Mutating a nanobody against a TfoX C-terminal domain-containing protein

The target was a TfoX C-terminal domain-containing protein, or possibly one domain of it: MGELSTLPNIGKTVEQQLNQVGIETIEQLTDIGSRGAWSRIKSIDHSACINRLYALEGAIEGIRWHNLSEEVKEELKDFYNTFK

The starting binder was a nanobody: QVQLVESGGGLVQAGGSLRLSCAASGLTDSISIMAWFRRAPGKEREFVAAILLNLGITYYADSVKGRFTISRDHAKNTVSLQMNSLRPEDTAVYYCAALRPGLSGRIRIPEGYSYWGQGTRVTVSA

Predicted complex (target, then binder):
Amino acid sequence: MGELSTLPNIGKTVEQQLNQVGIETIEQLTDIGSRGAWSRIKSIDHSACINRLYALEGAIEGIRWHNLSEEVKEELKDFYNTFK
Amino acid sequence: QVQLVESGGGLVQAGGSLRLSCAASGLTDSISIMAWFRRAPGKEREFVAAILLNLGITYYADSVKGRFTISRDHAKNTVSLQMNSLRPEDTAVYYCAALRPGLSGRIRIPEGYSYWGQGTRVTVSA
Repeated sequence: MGELSTLPNIGKTVEQQLNQVGIETIEQLTDIGSRGAWSRIKSIDHSACINRLYALEGAIEGIRWHNLSEEVKEELKDFYNTFK
Repeated sequence: QVQLVESGGGLVQAGGSLRLSCAASGLTDSISIMAWFRRAPGKEREFVAAILLNLGITYYADSVKGRFTISRDHAKNTVSLQMNSLRPEDTAVYYCAALRPGLSGRIRIPEGYSYWGQGTRVTVSA
């Protein structure tokens, strides 16, 4: 049982991808941030979607990603759109 | 916007204790991490401690581990820094900082934080 799957929004699949890119602990995820972690996942899974970025941010904030503020979602979307 | 107000600074003898508080007001739903930094005269701001508000997980600079405790107070979006076994090298202006959601990462450097208080001075005399 991995440490990261104890966070909201982080299931088995996402935890496995985080582990693959060298993120195994909550401290590592928090230090790297949702944008950095998502970028690493994107490098090994080109289909990584914006919802995974929201999920990672919600995990760090300790909330379900649907409860992210609209301001946060817009900023994450702007970041996401730079990877087209 | 979030406003942060520190309190609790003062003069204390080495070996003594102080408790700092930081109260957050405004759009506080938009903050996820609160932290303390400090700045000694002639030096850059350095990380002291951080707390993830919803998870309660805490992080400390090595220089303060075992002596300082960051905690979320029961009162309304307030965090505290309990500083025990104070040393003259802890003398600094202590700043409260808050990380807006979506900007997480780099919790140990000042550039990772969006909101800052004005600071509270702590002086530890020999």

The site was mostly helical, with acidic target residues (E27, D31, E57, E61, E71, E75) lying among hydrophobic ones (L7, I26, I60), the polar T30 and S34, and the basic R35. Numbering runs sequentially along each chain, not by an antibody scheme. All structures and binding changes were computed predictions, not measurements. Each mutant was built on the working design, meaning the best so far. At first this was the starting nanobody, which could not be placed reliably on the target.

Mutant L55V, in CDR2, had diminished predicted binding. Neither version settled into a clear position, so contacts could not explain the loss.

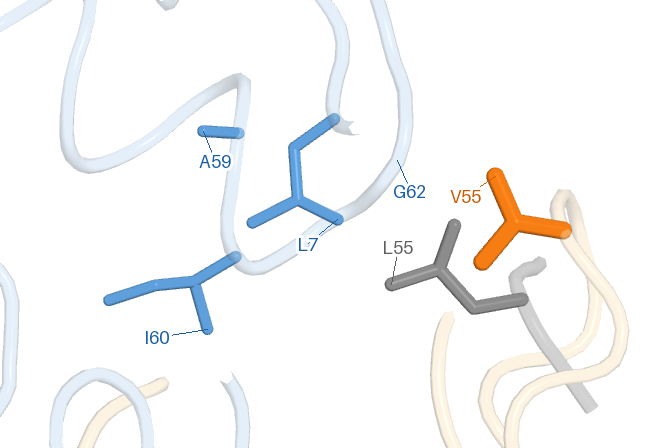
L55V near target L7, A59, I60 and G62, with the old side chain gray, the new one orange and target residues blue. Throughout, dashed lines are the polar contacts of just the one model drawn; the text counts only contacts that most of the models share.

For this binder, P101R in CDR3 greatly helped predicted binding. A defined complex emerged, with the arginine lying against target E61 and forming a salt bridge to it. A long, positive side chain plausibly suited this acidic spot, and removing proline may also have freed the loop's backbone. This mutant became the working design.

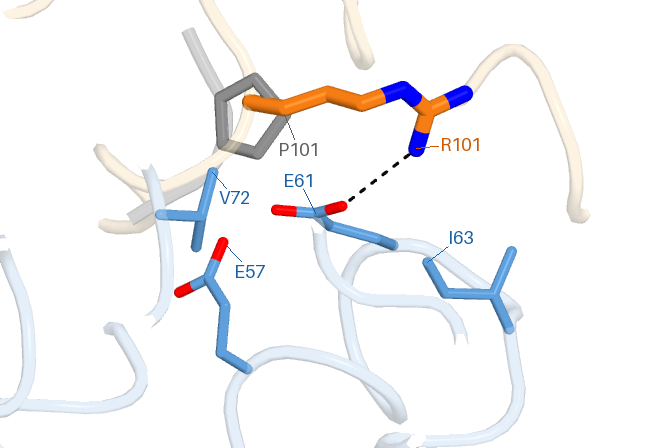
P101R near target E57, E61, I63 and V72.

Next to the working design, the CDR3 variant L103R/I109R was predicted to bind about equally well. Binder L103 had grazed target R35 and E57, and arginine added only a brush with E75. Position 109 made no lasting contact in either form. Target D31 traded a salt bridge with binder R108 for a hydrogen bond to the backbone of binder I107. The pair was not kept.

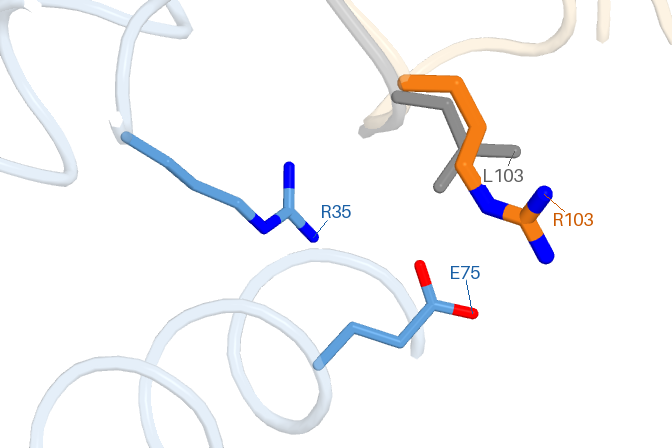
L103R near target R35 and E75.

I109R alone rendered the binder less potent in the prediction. The residue still had no steady partner, but binder Y59 shifted from target T30 to the E27 backbone, binder S104 lost a hydrogen bond to target S34, and binder I107 gained one to target D31. The harm was probably indirect, and L103R had apparently offset it in the preceding pair.

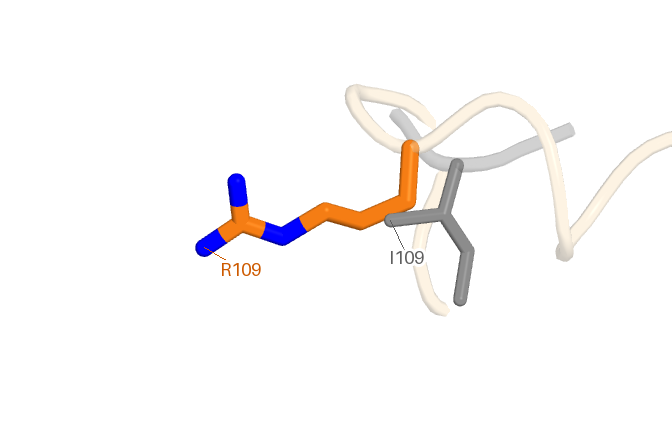
I109R, with no target residue near enough to draw.

Mutant L103R/R106G, in CDR3, had enhanced predicted binding, and both mutations were carried forward. Binder position 106 kept its backbone-to-backbone hydrogen bond with target D31, an interaction that needs no side chain. Binder R103 sat close to target R35, normally an unfavorable pairing of like charges, while binder S32 came to rest against target E61. These contacts did not clearly explain the gain, and neither mutation could be credited alone.

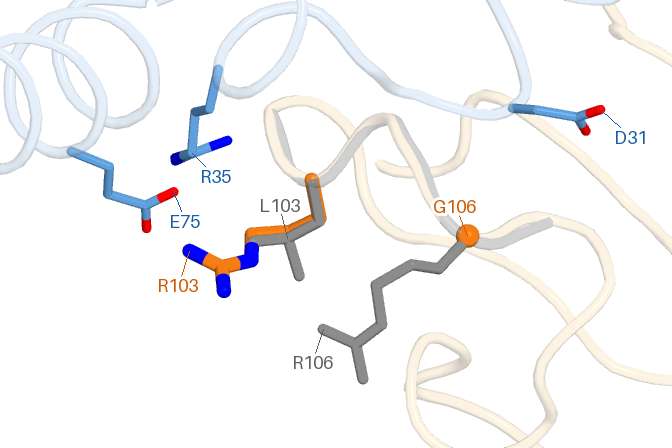
L103R/R106G near target D31, R35 and E75.

R101H in CDR3 severely hindered modelled binding. Histidine still lay against target E61, but a hydrogen bond replaced the salt bridge. Since histidine is shorter and usually neutral, the result suggested that arginine's charge and reach mattered beyond the mere removal of proline.

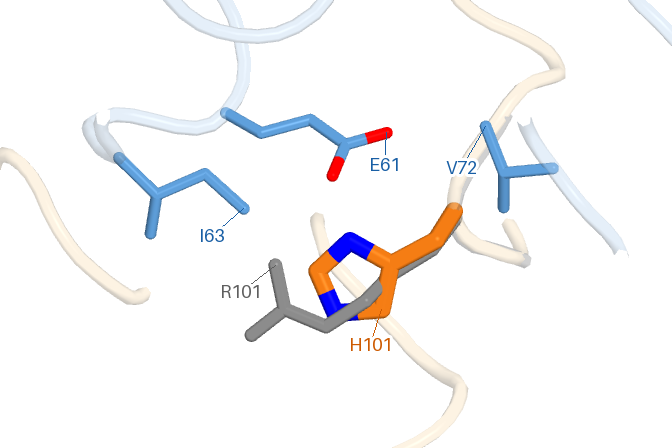
R101H near target E61, I63 and V72.

Compared with the working design, S32N/G102W was predicted to bind far worse. Binder S32, in CDR1, had touched target E61, and the backbone of G102, in CDR3, had hydrogen-bonded to target R35, E57 and E61. The mutant could no longer be placed reliably. Tryptophan may have crowded that close approach, though the asparagine could have contributed.

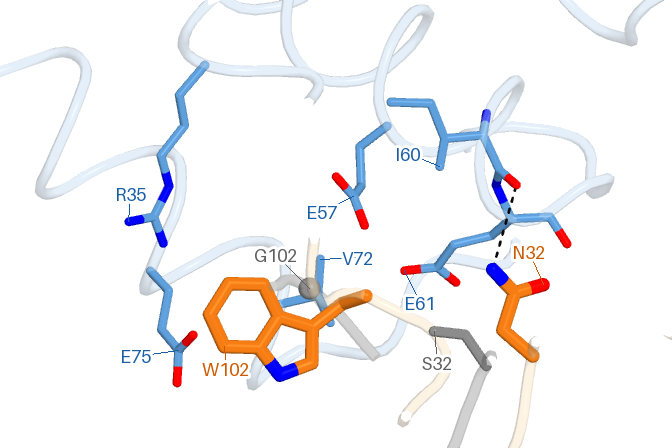
S32N/G102W near target R35, E57, I60 and E61.

G106Y in CDR3 left the binder with lower expected potency. Its backbone hydrogen bond to target D31 disappeared, and tyrosine found no stable contact in return. Binder R103 no longer sat beside target R35, but this did not compensate. Arginine and glycine had both allowed the backbone bond, so the trouble was perhaps the rigid ring rather than size alone.

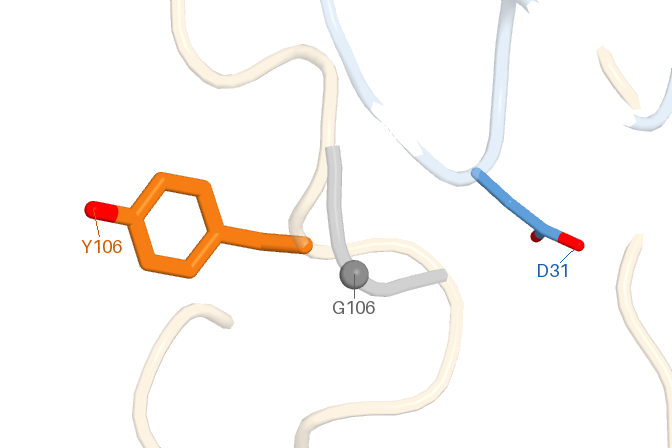
G106Y near target D31.

Mutant N54K, in CDR2, showed diminished binding in the prediction. Lysine stayed against target G62 but lost asparagine's hydrogen bond to the target E61 backbone, while binder R100 gained a salt bridge to target E71. A short amide fitted to the backbone seemed more useful here than extra positive charge.

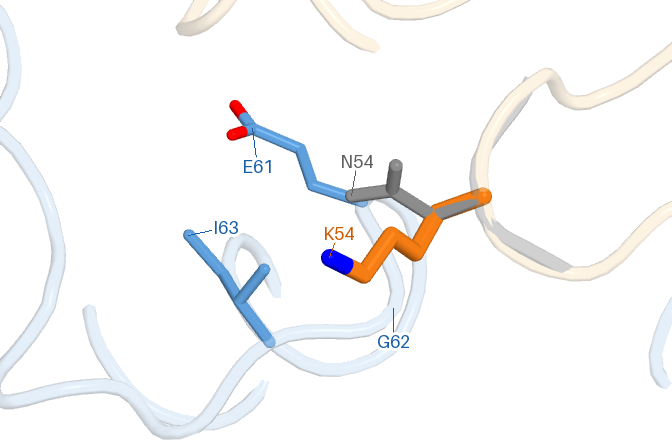
N54K near target E61, G62 and I63.

For this binder, Y59K in CDR2 greatly hindered predicted binding. Tyrosine had rested on target E27 and T30 and hydrogen-bonded to T30, whereas lysine only skimmed E27. Binder S32 lost its contact with target E61, and binder G106 its bond to target D31. A new salt bridge from binder R103 to target E75 apparently could not repay these losses.

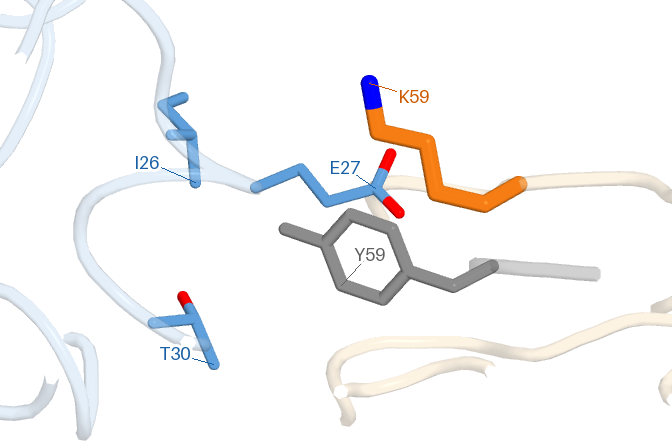
Y59K near target I26, E27 and T30.

Next to the working design, Y59R was predicted to bind about equally well. Arginine kept the packing on target E27 and the hydrogen bond to T30, adding salt bridges to E27 and D31 and a bond to the E27 backbone. Elsewhere, binder R103 and S104 adjusted their contacts, and binder S32 and L55 left target E61 and L7, respectively. Arginine's flat, hydrogen-bonding tip may have replaced tyrosine in a way that lysine's charge could not. Tyrosine was retained.

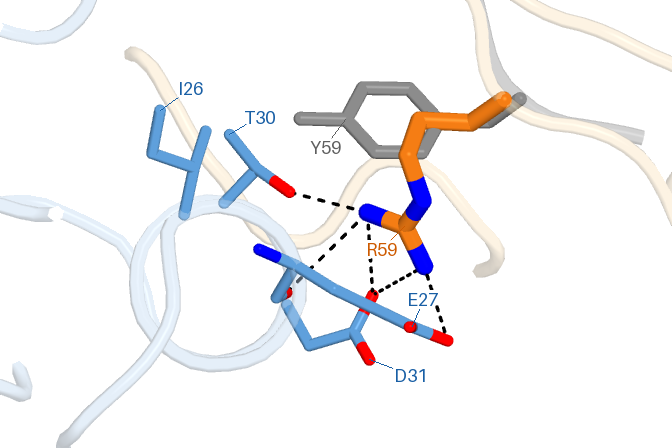
Y59R near target I26, E27, T30 and D31.

L52M in CDR2 made the binder far less potent in the prediction. Leucine had only brushed target T30 and I60, while methionine pressed against I60. Binder R100 gained a salt bridge to target E71, but binder L55 lost target L7. The longer side chain may have displaced CDR2, although the contacts did not account for so large a drop.

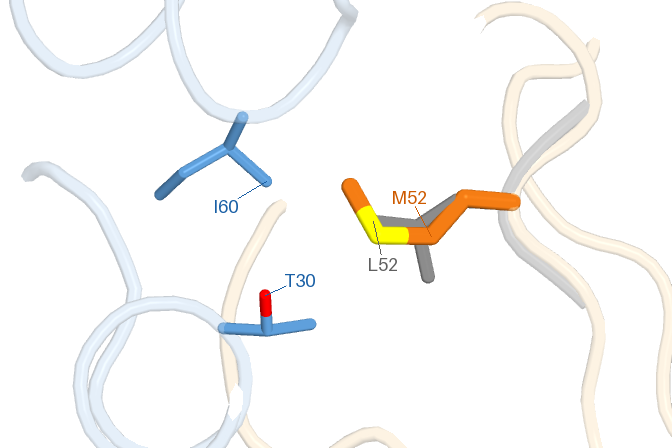
L52M near target T30 and I60.

Mutant Y59H/S104L had sharply diminished predicted binding. Histidine lay against target E27 and D31 and kept the bond to T30. In CDR3, serine had hydrogen-bonded to target S34 and E57 while touching I60. Leucine touched target G33 and I60 but could bond only through its backbone, to S34 and R35. Binder N54, G106 and I107 also lost contacts, although R103 gained a salt bridge to target E75. Losing the serine hydroxyl was a plausible cause, but neither mutation was tested alone.

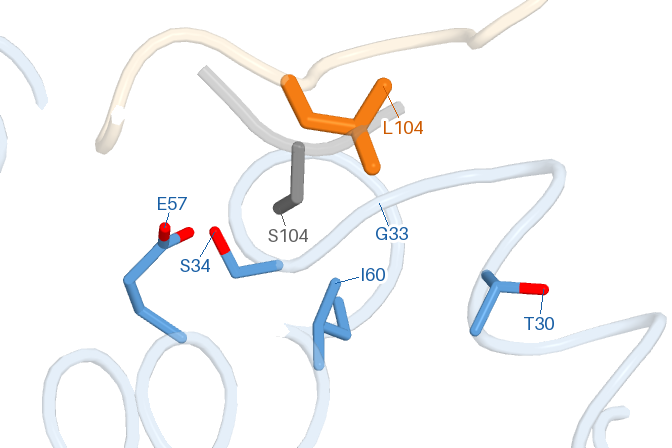
S104L near target G33, S34, E57 and I60.

R108F in CDR3 helped predicted binding and joined the working design. Arginine's salt bridges to target E27 and D31 gave way to a ring lying against the same residues. Binder I107 gained packing and a backbone hydrogen bond with target D31, binder Y59 moved from target T30 to the E27 backbone, and binder S32 left target E61. Exposed salt bridges compete with water and often contribute little, so a closer fit may have been worth more.

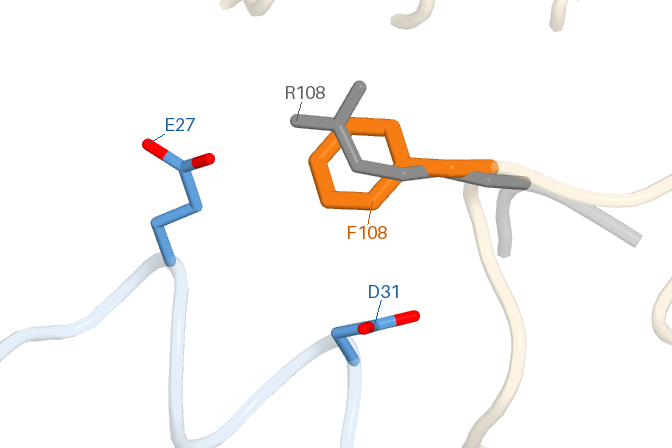
R108F near target E27 and D31.

Against this new working design, L52T/I107Y was predicted to bind far worse. In CDR2, threonine lost leucine's contact with target T30. In CDR3, tyrosine still touched target T30 and D31 and added packing and a hydrogen bond with E27, but lost the backbone bond to D31. Binder F108 left target E27, binder L55 left target L7, and binder Y59 returned to target T30. Either a gap at 52 or crowding at 107 could have been responsible.

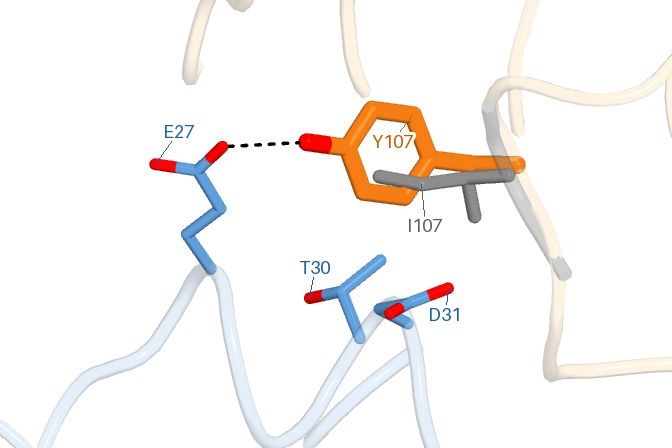
I107Y near target E27, T30 and D31.

G102K in CDR3 rendered the binder far less potent in the prediction. Glycine's backbone had bonded to target R35, E57 and E61, but with lysine no dependable complex emerged. As with the mutant carrying tryptophan here, the likely inference was that the loop lacked room for a large side chain or needed glycine's unusual backbone angles.

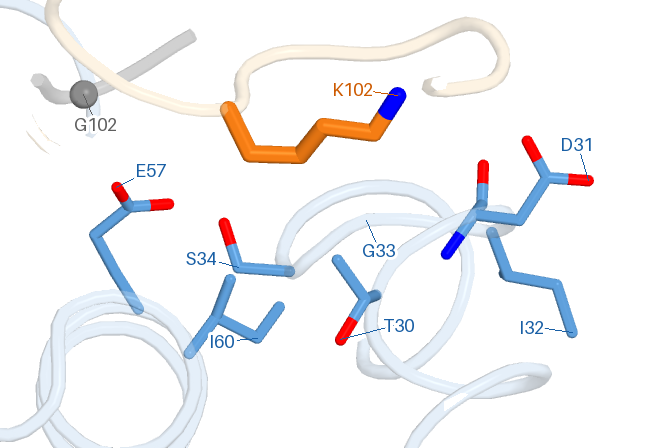
G102K laid onto the earlier design's pose, near target T30, G33, S34, E57 and I60.

The best design overall carried P101R/L103R/R106G/R108F and was predicted to bind far better than the start, with a confidently modelled interface: QVQLVESGGGLVQAGGSLRLSCAASGLTDSISIMAWFRRAPGKEREFVAAILLNLGITYYADSVKGRFTISRDHAKNTVSLQMNSLRPEDTAVYYCAALRRGRSGGIFIPEGYSYWGQGTRVTVSA

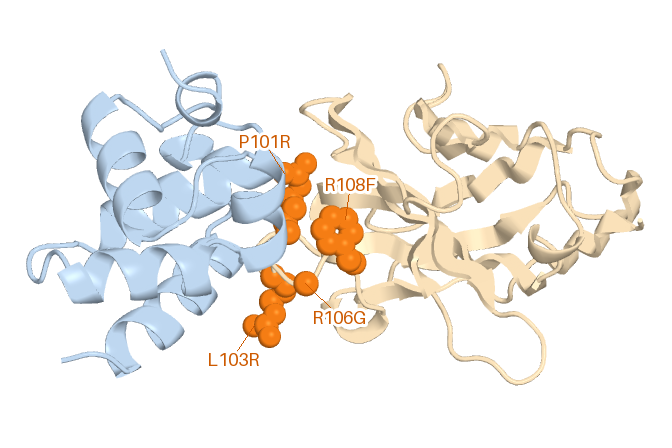
The whole final complex, with the target pale blue, the binder pale orange and side chains that differ from the start as orange spheres.

The predictions favored a binder whose CDR3 placed arginine at 101 against target E61, glycine at 102 for a close backbone approach, and serine at 104 beside target S34 and E57. Binder R103 and G106 were favored as a pair, and binder I107 and F108 covered the target stretch of E27, T30 and D31. In CDR2, the preferred residues were leucine at 52 and 55, asparagine at 54, and tyrosine or arginine at 59. The predictions disfavored large side chains at binder position 102, tyrosine at 106, histidine at 101 and methionine at 52. They also argued against adding positive charge merely because the site was acidic: lysine at 54, 59 or 102 and arginine alone at 109 all lowered expected binding, and at 108 an aromatic ring did better than a charge.